# Fitting a minibinder to a helix-turn-helix protein

The surface this binder covers is a patch of leucine, phenylalanine, valine and alanine side chains, bordered by loops and polar groups. It belongs to a helix-turn-helix domain-containing protein from Actinomycetes. The binder is a 63-residue miniprotein with three helices.

Target sequence: MTSRQRPSAARPLSLAPSQAAPPALPQRYLSPEDVAALFGVPLETVYQWRRKRTGPPGFRVGRHLRYDPNAVAQWVADQTGEAA

Starting binder: SYEERMRREYEEGGSPPDRRLFRRLWRRLEELRARGRPEYSAEYQVLELILERMYEKARRRLQ

In silico complex, binder last:
């Protein structure tokens, strides 16, 4: 008879490219302002996270605080899935 | 649609704090889409990455 529906891997059609292409955009690292906007928190909260080591991992280049998008994304995913 | 399925599945499978975070990030993604040309924004690209990884992790648990 006919082959039945196959549940295909849920791949976002509009959210991600077909493969893990690295970000090649002008801004490779996020600023603290970008992180604040990303999570919808005041900038002061991002600095508080840095002080308390409770937010996404960041690093310094000189006096500038920067965030690797992959590290931020991994950190977020690591916080999830631990059912409350 | 695929996006609707992703959002629904996360709403059913995520803990309350995870669902809240996912919704906030998704709303931010939609805000950036409304501004046009979101694909050039590093913020947009990282949001897609975050949402994808959150969903992939949740799917493994839900399956």
């Amino acid at each position: 008879m006919t082959s039945r529906q196959r549940p295909s891997a849920a791949r976002p059609l509009s959210l991600a490219p077909s493969q893990a292409a690295p970000p090649a955009l002008p801004q490779r690292y996020l600023s603290p302002e970008d992180v604040a906007a990303l999570f919808g928190v005041p900038l002061e909260t991002v600095y508080q996270w840095r002080r308390k080591r409770t937010g996404p991992p960041g690093f310094r280049v000189g006096r500038h605080l920067r965030y690797d998008p992959n590290a931020v994304a991994q950190w977020v995913a690591d916080q999830t899935g631990e059912a409350a | 649609s695929y996006e609707e399925r992703m959002r629904r599945e996360y709403e059913e499978g995520g803990s309350p704090p995870d669902r809240r975070l996912f919704r906030r990030l998704w709303r931010r993604l939609e805000e950036l889409r409304a501004r046009g040309r979101p694909e050039y924004s590093a913020e947009y690209q990282v949001l897609e990455l975050i949402l994808e990884r959150m969903y992939e992790k949740a799917r493994r648990r839900l399956q």

Every structure and binding effect described here comes from computation, and none has been measured. Each step mutates the reference, meaning the best design so far, and is compared with it.

## The third helix and the target's C-terminal end

What happens when M54H and K57R are made together in the binder's third helix?

The variant is predicted to bind worse, and its position on the target is uncertain. In the reference, binder Met54 rests against target Val76 and Thr80, while binder Lys57 hydrogen-bonds to the backbone of target Ala77 and Thr80. Histidine is more polar and rigid than methionine, and arginine has a broader tip than lysine. Either could disturb the fit.

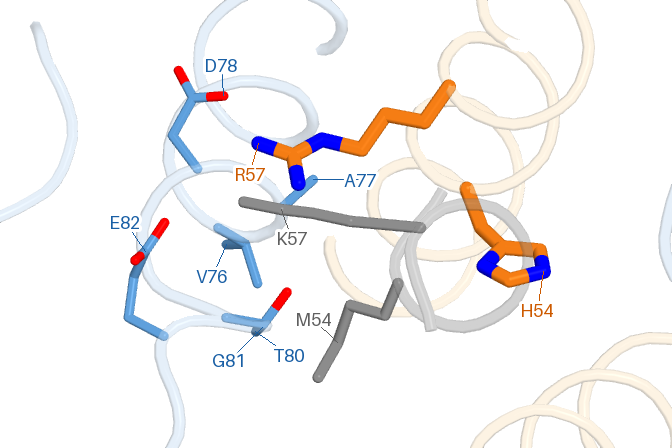
M54H and K57R near target Val76, Ala77 and Thr80, with old side chains gray, new ones orange and target residues blue. Dashes in these pictures mark polar contacts in a single prediction; the text follows the consensus of the predictions, so the two can differ.

How does the binder respond to Y10Q in the first helix with K57Y in the third?

It is predicted to bind worse, with no dependable placement. Binder Tyr10 only grazes target Thr80, whereas Lys57 offers a flexible, charged donor to the target's backbone. Tyrosine probably cannot reproduce that arrangement, although Y10Q may share the blame.

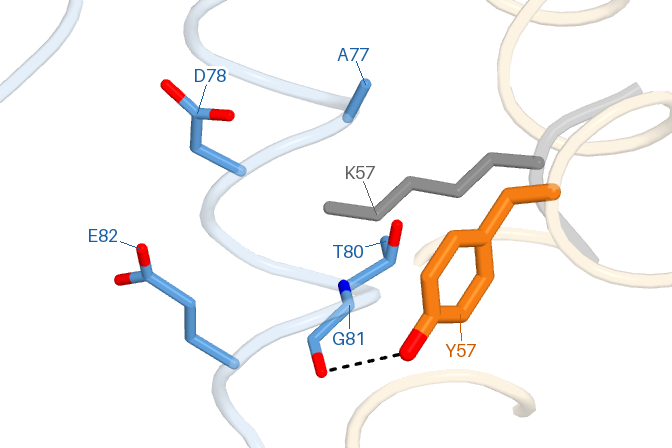
K57Y beside target Ala77, Thr80 and Gly81.

What about Y40S, in the loop before the third helix, with I50M in the helix itself?

This pair is also predicted to bind worse, and the model cannot settle on a complex. Binder Tyr40 merely brushes target Leu25, but binder Ile50 nestles among target Leu38, Ala73 and Val76. Unbranched methionine may fill that space less snugly, though the mutations are not tested separately. The starting design remains the reference.

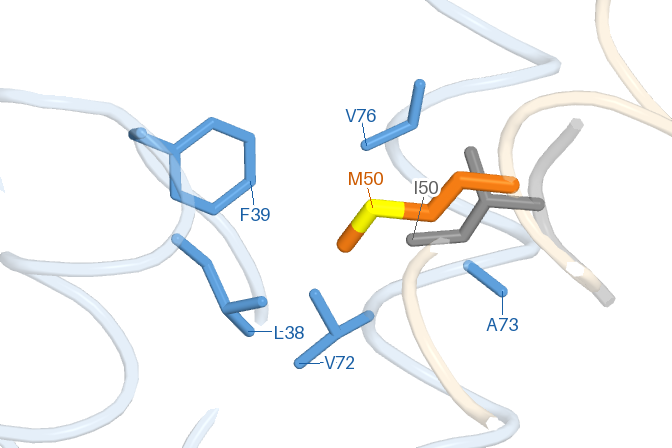
I50M among target Leu38, Ala73 and Val76.

## The edges of the patch

What does A42L do at the beginning of the third helix?

The mutant is predicted to bind better and becomes the reference. Binder Ala42 hardly reaches target Leu30, while leucine lies against both Leu30 and Arg28 of the target, plausibly burying more nonpolar surface. The binder also shifts: its Tyr2 leaves target Arg11 and Pro12, and its Trp26 leaves target Leu15. Those contacts with the target's N-terminal stretch appear expendable.

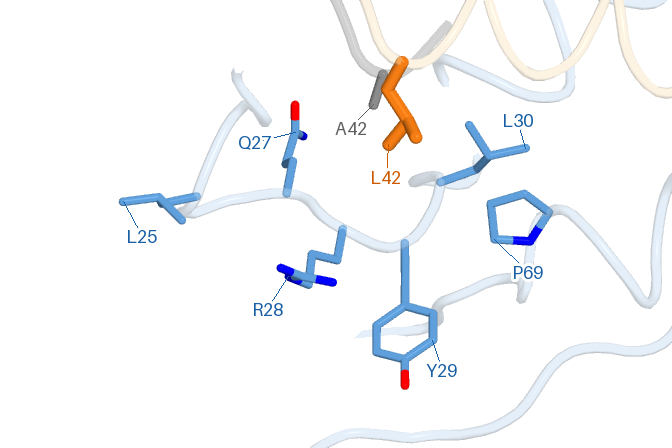
A42L beside target Arg28 and Leu30.

Does P17R, at the start of the second helix, make a difference?

It is predicted to bind about as well as the reference and is not kept. Binder Pro17 has no lasting target contact. The binder moves, but the arginine only skims target Gln79, apparently too lightly to matter.

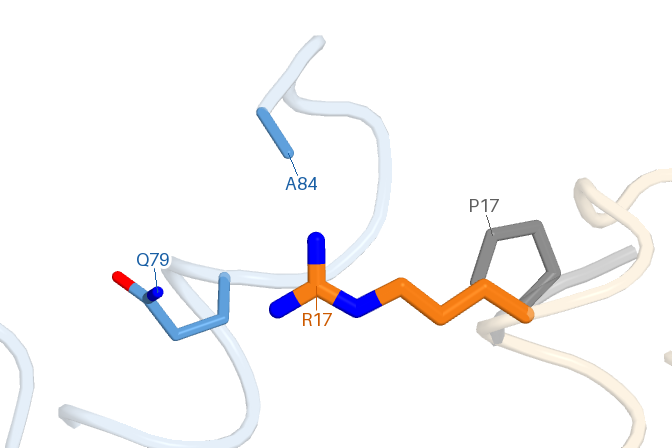
P17R near target Gln79 and Ala84.

What follows from L21I in the second helix and L42D in the third?

The design is predicted to bind much worse and cannot be placed reliably. Binder Leu21 makes only a glancing contact with target Val76. Aspartate at 42 replaces the leucine lying on target Arg28 and Leu30 with a short, charged group. Despite the nearby arginine, this spot seems to prefer nonpolar bulk, although L21I could contribute to the loss.

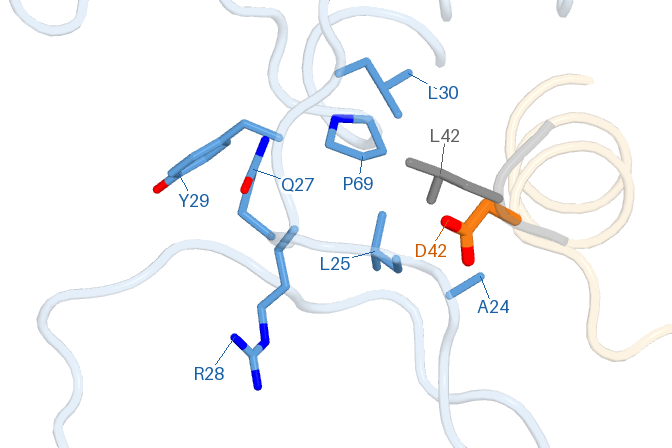
L42D near target Arg28 and Leu30.

How does Q45S, early in the third helix, fare?

Serine here is predicted to bind worse, leaving the arrangement of the complex in doubt. Binder Gln45 touches target Leu25 in the starting design but has no steady partner in the present reference, so contacts do not explain the result. Serine's weaker tendency to form helices is one possibility.

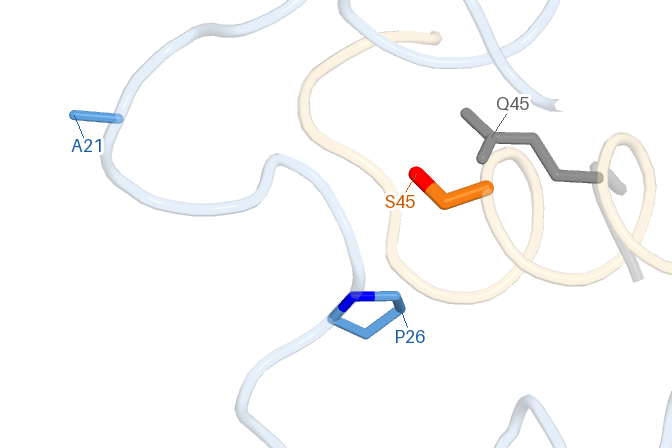
Q45S near target Ala21 and Pro26.

## Along the third helix and the loop before it

What is the effect of M54L and R61Y, toward the binder's C terminus?

The pair is predicted to bind much worse, and no trustworthy complex emerges. Binder Arg61 only grazes target Thr80 and Gly81, while Met54 lies on target Val76 and Thr80. Leucine preserves nonpolar character but is shorter and branched, so shape may matter at 54. The tyrosine could also be responsible.

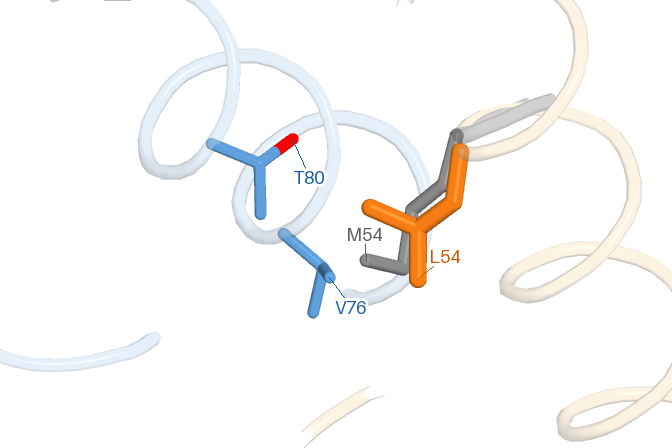
M54L beside target Val76 and Thr80.

And if threonine enters the third helix twice, through L47T and M54T?

The result is predicted to bind much worse, with uncertain geometry. Binder Leu47 normally meets target Leu38, and Met54 covers target Val76 and Thr80. Threonine is smaller, more polar and less suited to helices than either, but this step cannot show which replacement matters.

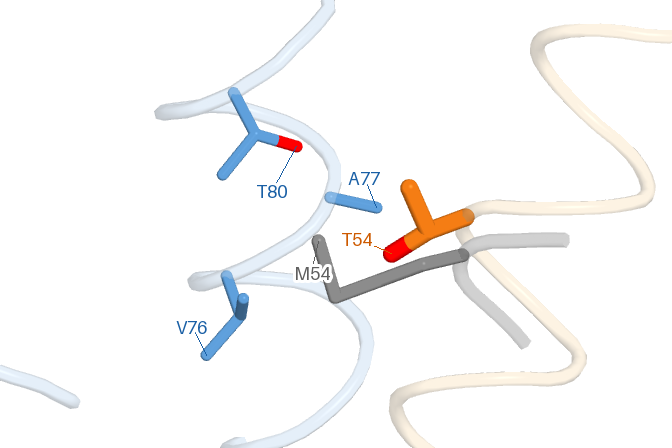
M54T near target Val76, Ala77 and Thr80.

How do K57W and R61N affect the far end of that helix?

Together they are predicted to bind much worse, and the binder finds no clear resting place. Two positive side chains disappear near the end of a target helix, where exposed backbone carbonyls generally welcome them. Losing binder Lys57's bonds to target Ala77 and Thr80 is a plausible cause, though every replacement of this lysine has a companion mutation.

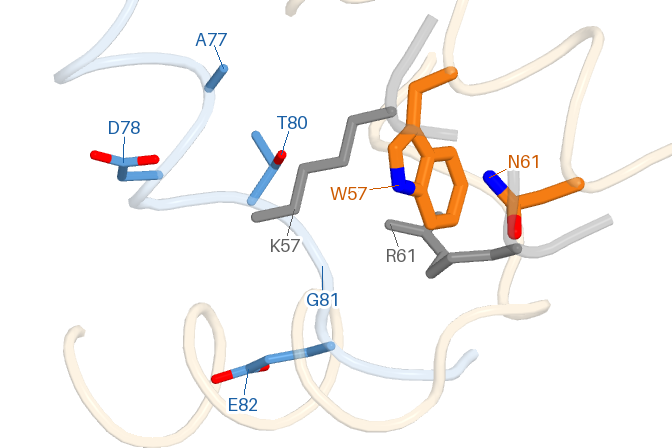
K57W and R61N near target Ala77, Thr80 and Gly81.

What comes of pairing Y40F in the loop with L47D in the helix?

This variant is predicted to bind much worse, again without a reliable placement. Binder Tyr40 has no steady target contact and loses only a hydroxyl. The likelier problem is aspartate at 47, which would put a charge against nonpolar target Leu38.

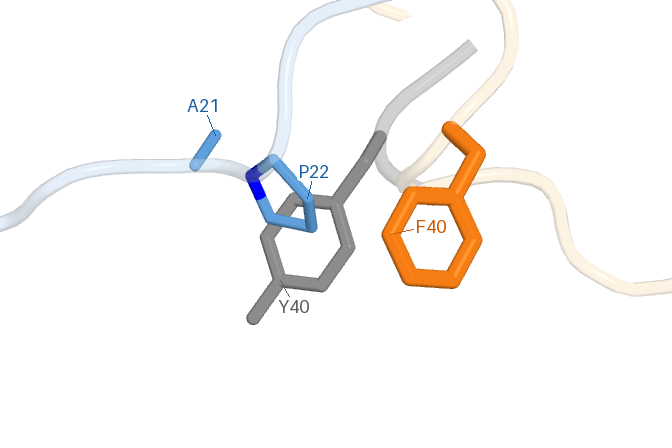
Y40F near target Ala21 and Pro22.

What about Y40D with L62A, near the binder's last residue?

The design is predicted to bind much worse, and its docking is uncertain. Neither binder Tyr40 nor Leu62 holds the target steadily, so contacts offer no explanation, though the binder's own fold might suffer. The A42L design is still the reference.

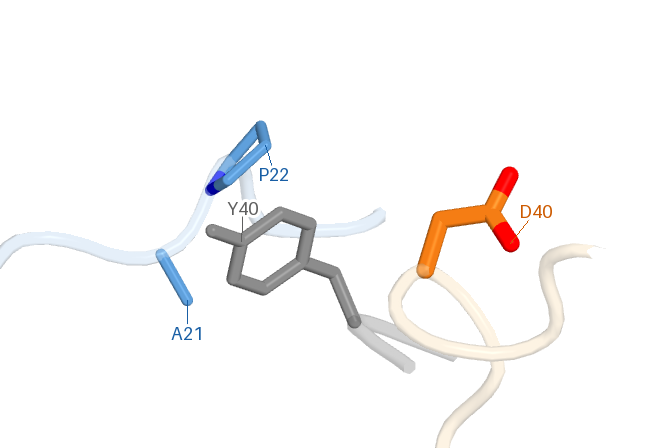
Y40D near target Ala21 and Pro22.

## Where the second and third helices meet the target

What results from L25F in the second helix and E48V in the third?

The combination is predicted to bind much better, and both mutations enter the reference. Binder Leu25 contacts target Phe39, whereas phenylalanine also reaches target Leu38 and Val76. Neither glutamate nor valine at 48 has a steady target contact, and binder Leu49 moves from target Asn70 and Ala73 to Pro69. The ring's wider coverage is an attractive explanation, but E48V may help indirectly.

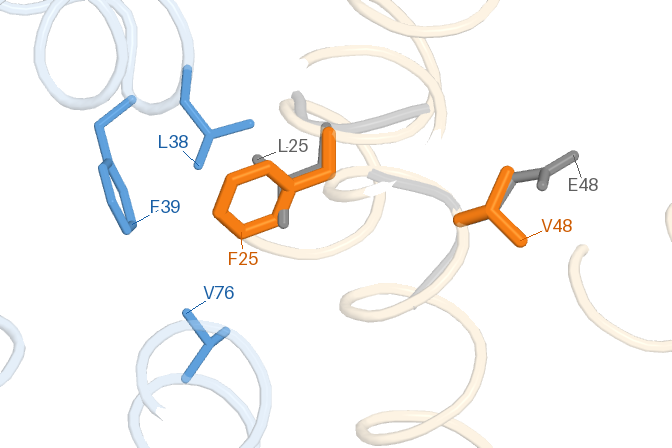
L25F and E48V, with target Leu38, Phe39 and Val76.

How do two tyrosines fare, S41Y in the loop and I50Y in the third helix?

They yield a design predicted to bind much worse, with no convincing position on the target. Binder Ser41 has no lasting target contact, but Ile50 sits among target Leu38, Ala73 and Val76. A large ring with a hydroxyl may crowd that site. Together with the methionine variant, this suggests a need for isoleucine's shape, though neither test isolates it.

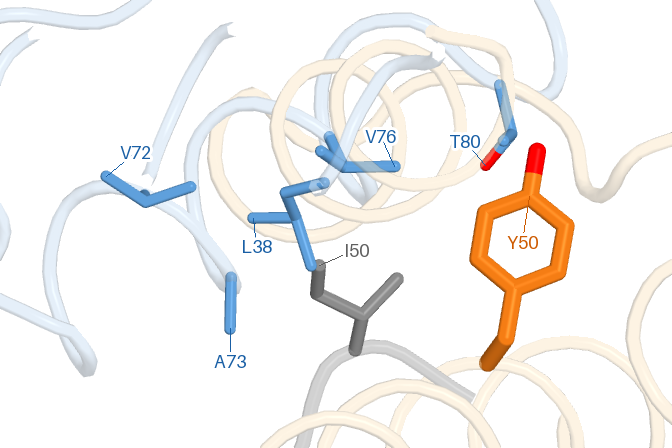
I50Y among target Leu38, Ala73 and Val76.

What happens with F25M in the second helix and E39D in the following loop?

The variant is predicted to bind much worse. The binder shifts, and its Met25 keeps target Leu38 and Phe39 but misses Val76. Binder position 39 has no steady target contact with either acid. This supports a role for the broad aromatic ring at 25, without excluding an effect of E39D on the loop.

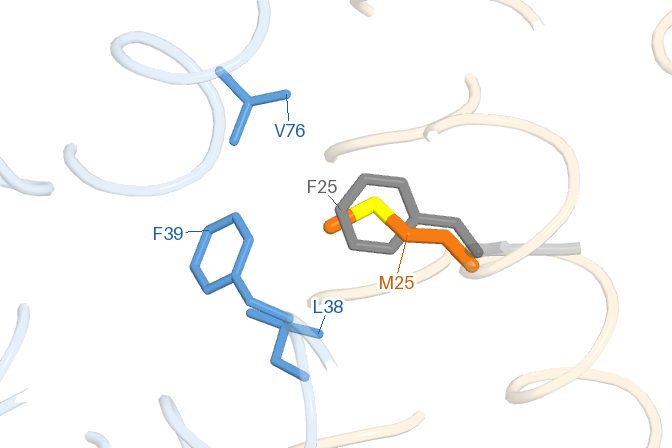
F25M beside target Leu38, Phe39 and Val76.

What does P17R do when joined by Y44V in the third helix?

This design is predicted to bind much better and becomes the reference, with both mutations. Unlike proline, binder Arg17 hydrogen-bonds to the backbone of target Gln79. Position 44 has no steady target contact before or after. As the binder shifts, its Leu49 regains target Asn70 and Ala73, and its Lys57 settles against target Ala77. Meanwhile, binder Phe25 and Ile50 leave target Leu38, and binder Met54 leaves target Thr80.

Since P17R alone is neutral in an earlier reference, the gain may depend on Y44V, on the intervening mutations or on their combination.

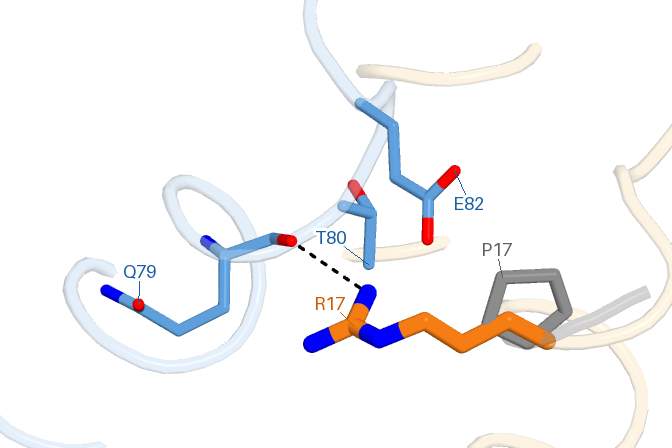
P17R near target Gln79, Thr80 and Glu82.

Do the loop mutations G14A and S41D change anything?

The variant is predicted to bind about the same, so the reference stands. Neither binder position makes a steady target contact before or after, which is consistent with the result.

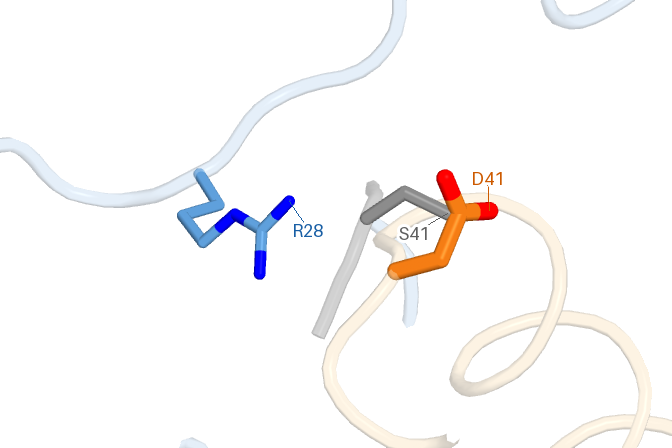
S41D near target Arg28.

How does L47T behave by itself in the third helix?

It is predicted to bind about equally well and is not adopted. Threonine only brushes target Leu38, but binder Phe25 and Ile50 regain that residue, perhaps compensating, while binder Lys57 loses its packing against target Ala77. This tolerance points toward M54T as the trouble in the earlier threonine pair, although the reference has changed since then.

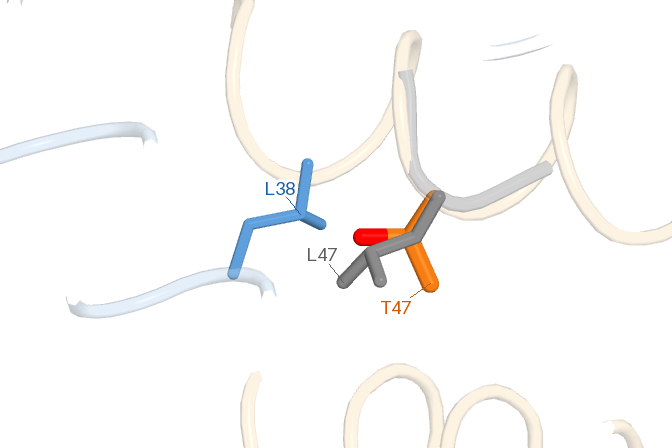
L47T beside target Leu38.

## The complete interface

The best design carries P17R, L25F, A42L, Y44V and E48V. It is predicted to bind much better than the starting design, and its interface is modelled with confidence.

Final binder: SYEERMRREYEEGGSPRDRRLFRRFWRRLEELRARGRPEYSLEVQVLVLILERMYEKARRRLQ

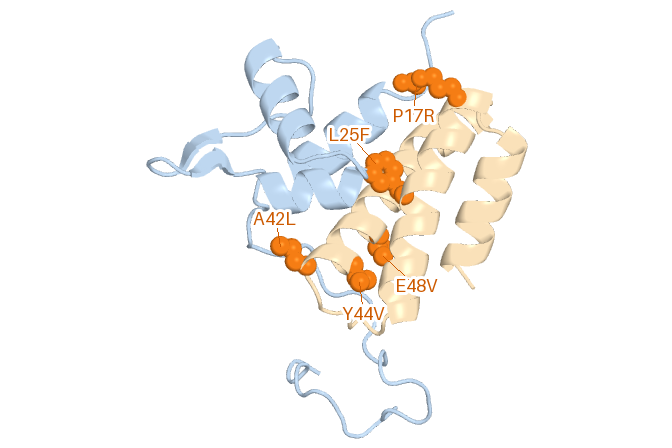
The final complex, with the target pale blue, the binder pale orange and side chains that differ from the start as orange spheres.

The predictions favor a nonpolar center. Binder Phe25 covers target Phe39 and Val76, and binder Leu42 covers target Pro26, Arg28 and Leu30. Between them, binder Val46, Leu47, Leu49, Ile50 and Met54 line the surface formed by target Leu30, Leu38, Pro69, Ala73 and Val76. Leucine's advantage over alanine at 42 is the only gain traced to a single mutation. An aromatic ring at 25, isoleucine at 50 and methionine at 54 draw their support from paired changes.

Around that center, the predictions favor long, positively charged hydrogen-bond donors. Binder Arg17, Arg24 and Arg28 reach the backbone of target Gln79, Phe39 and Ala37, respectively. Binder Lys57 bonds to the backbone of target Ala77, Asp78 and Thr80, and binder Arg53 to target Asn70 and Gln74. One acidic residue, binder Asp18, also takes part, bonding to the backbone of target Gly81.

The models argue for avoiding aspartate at binder positions 42 and 47, tyrosine at 50, and replacements for Met54 or Lys57, though all that evidence comes from double mutants. Threonine is tolerated at 47 in the final design, but serine at 45 is disfavored where tested, so even a position without steady target contacts deserves care.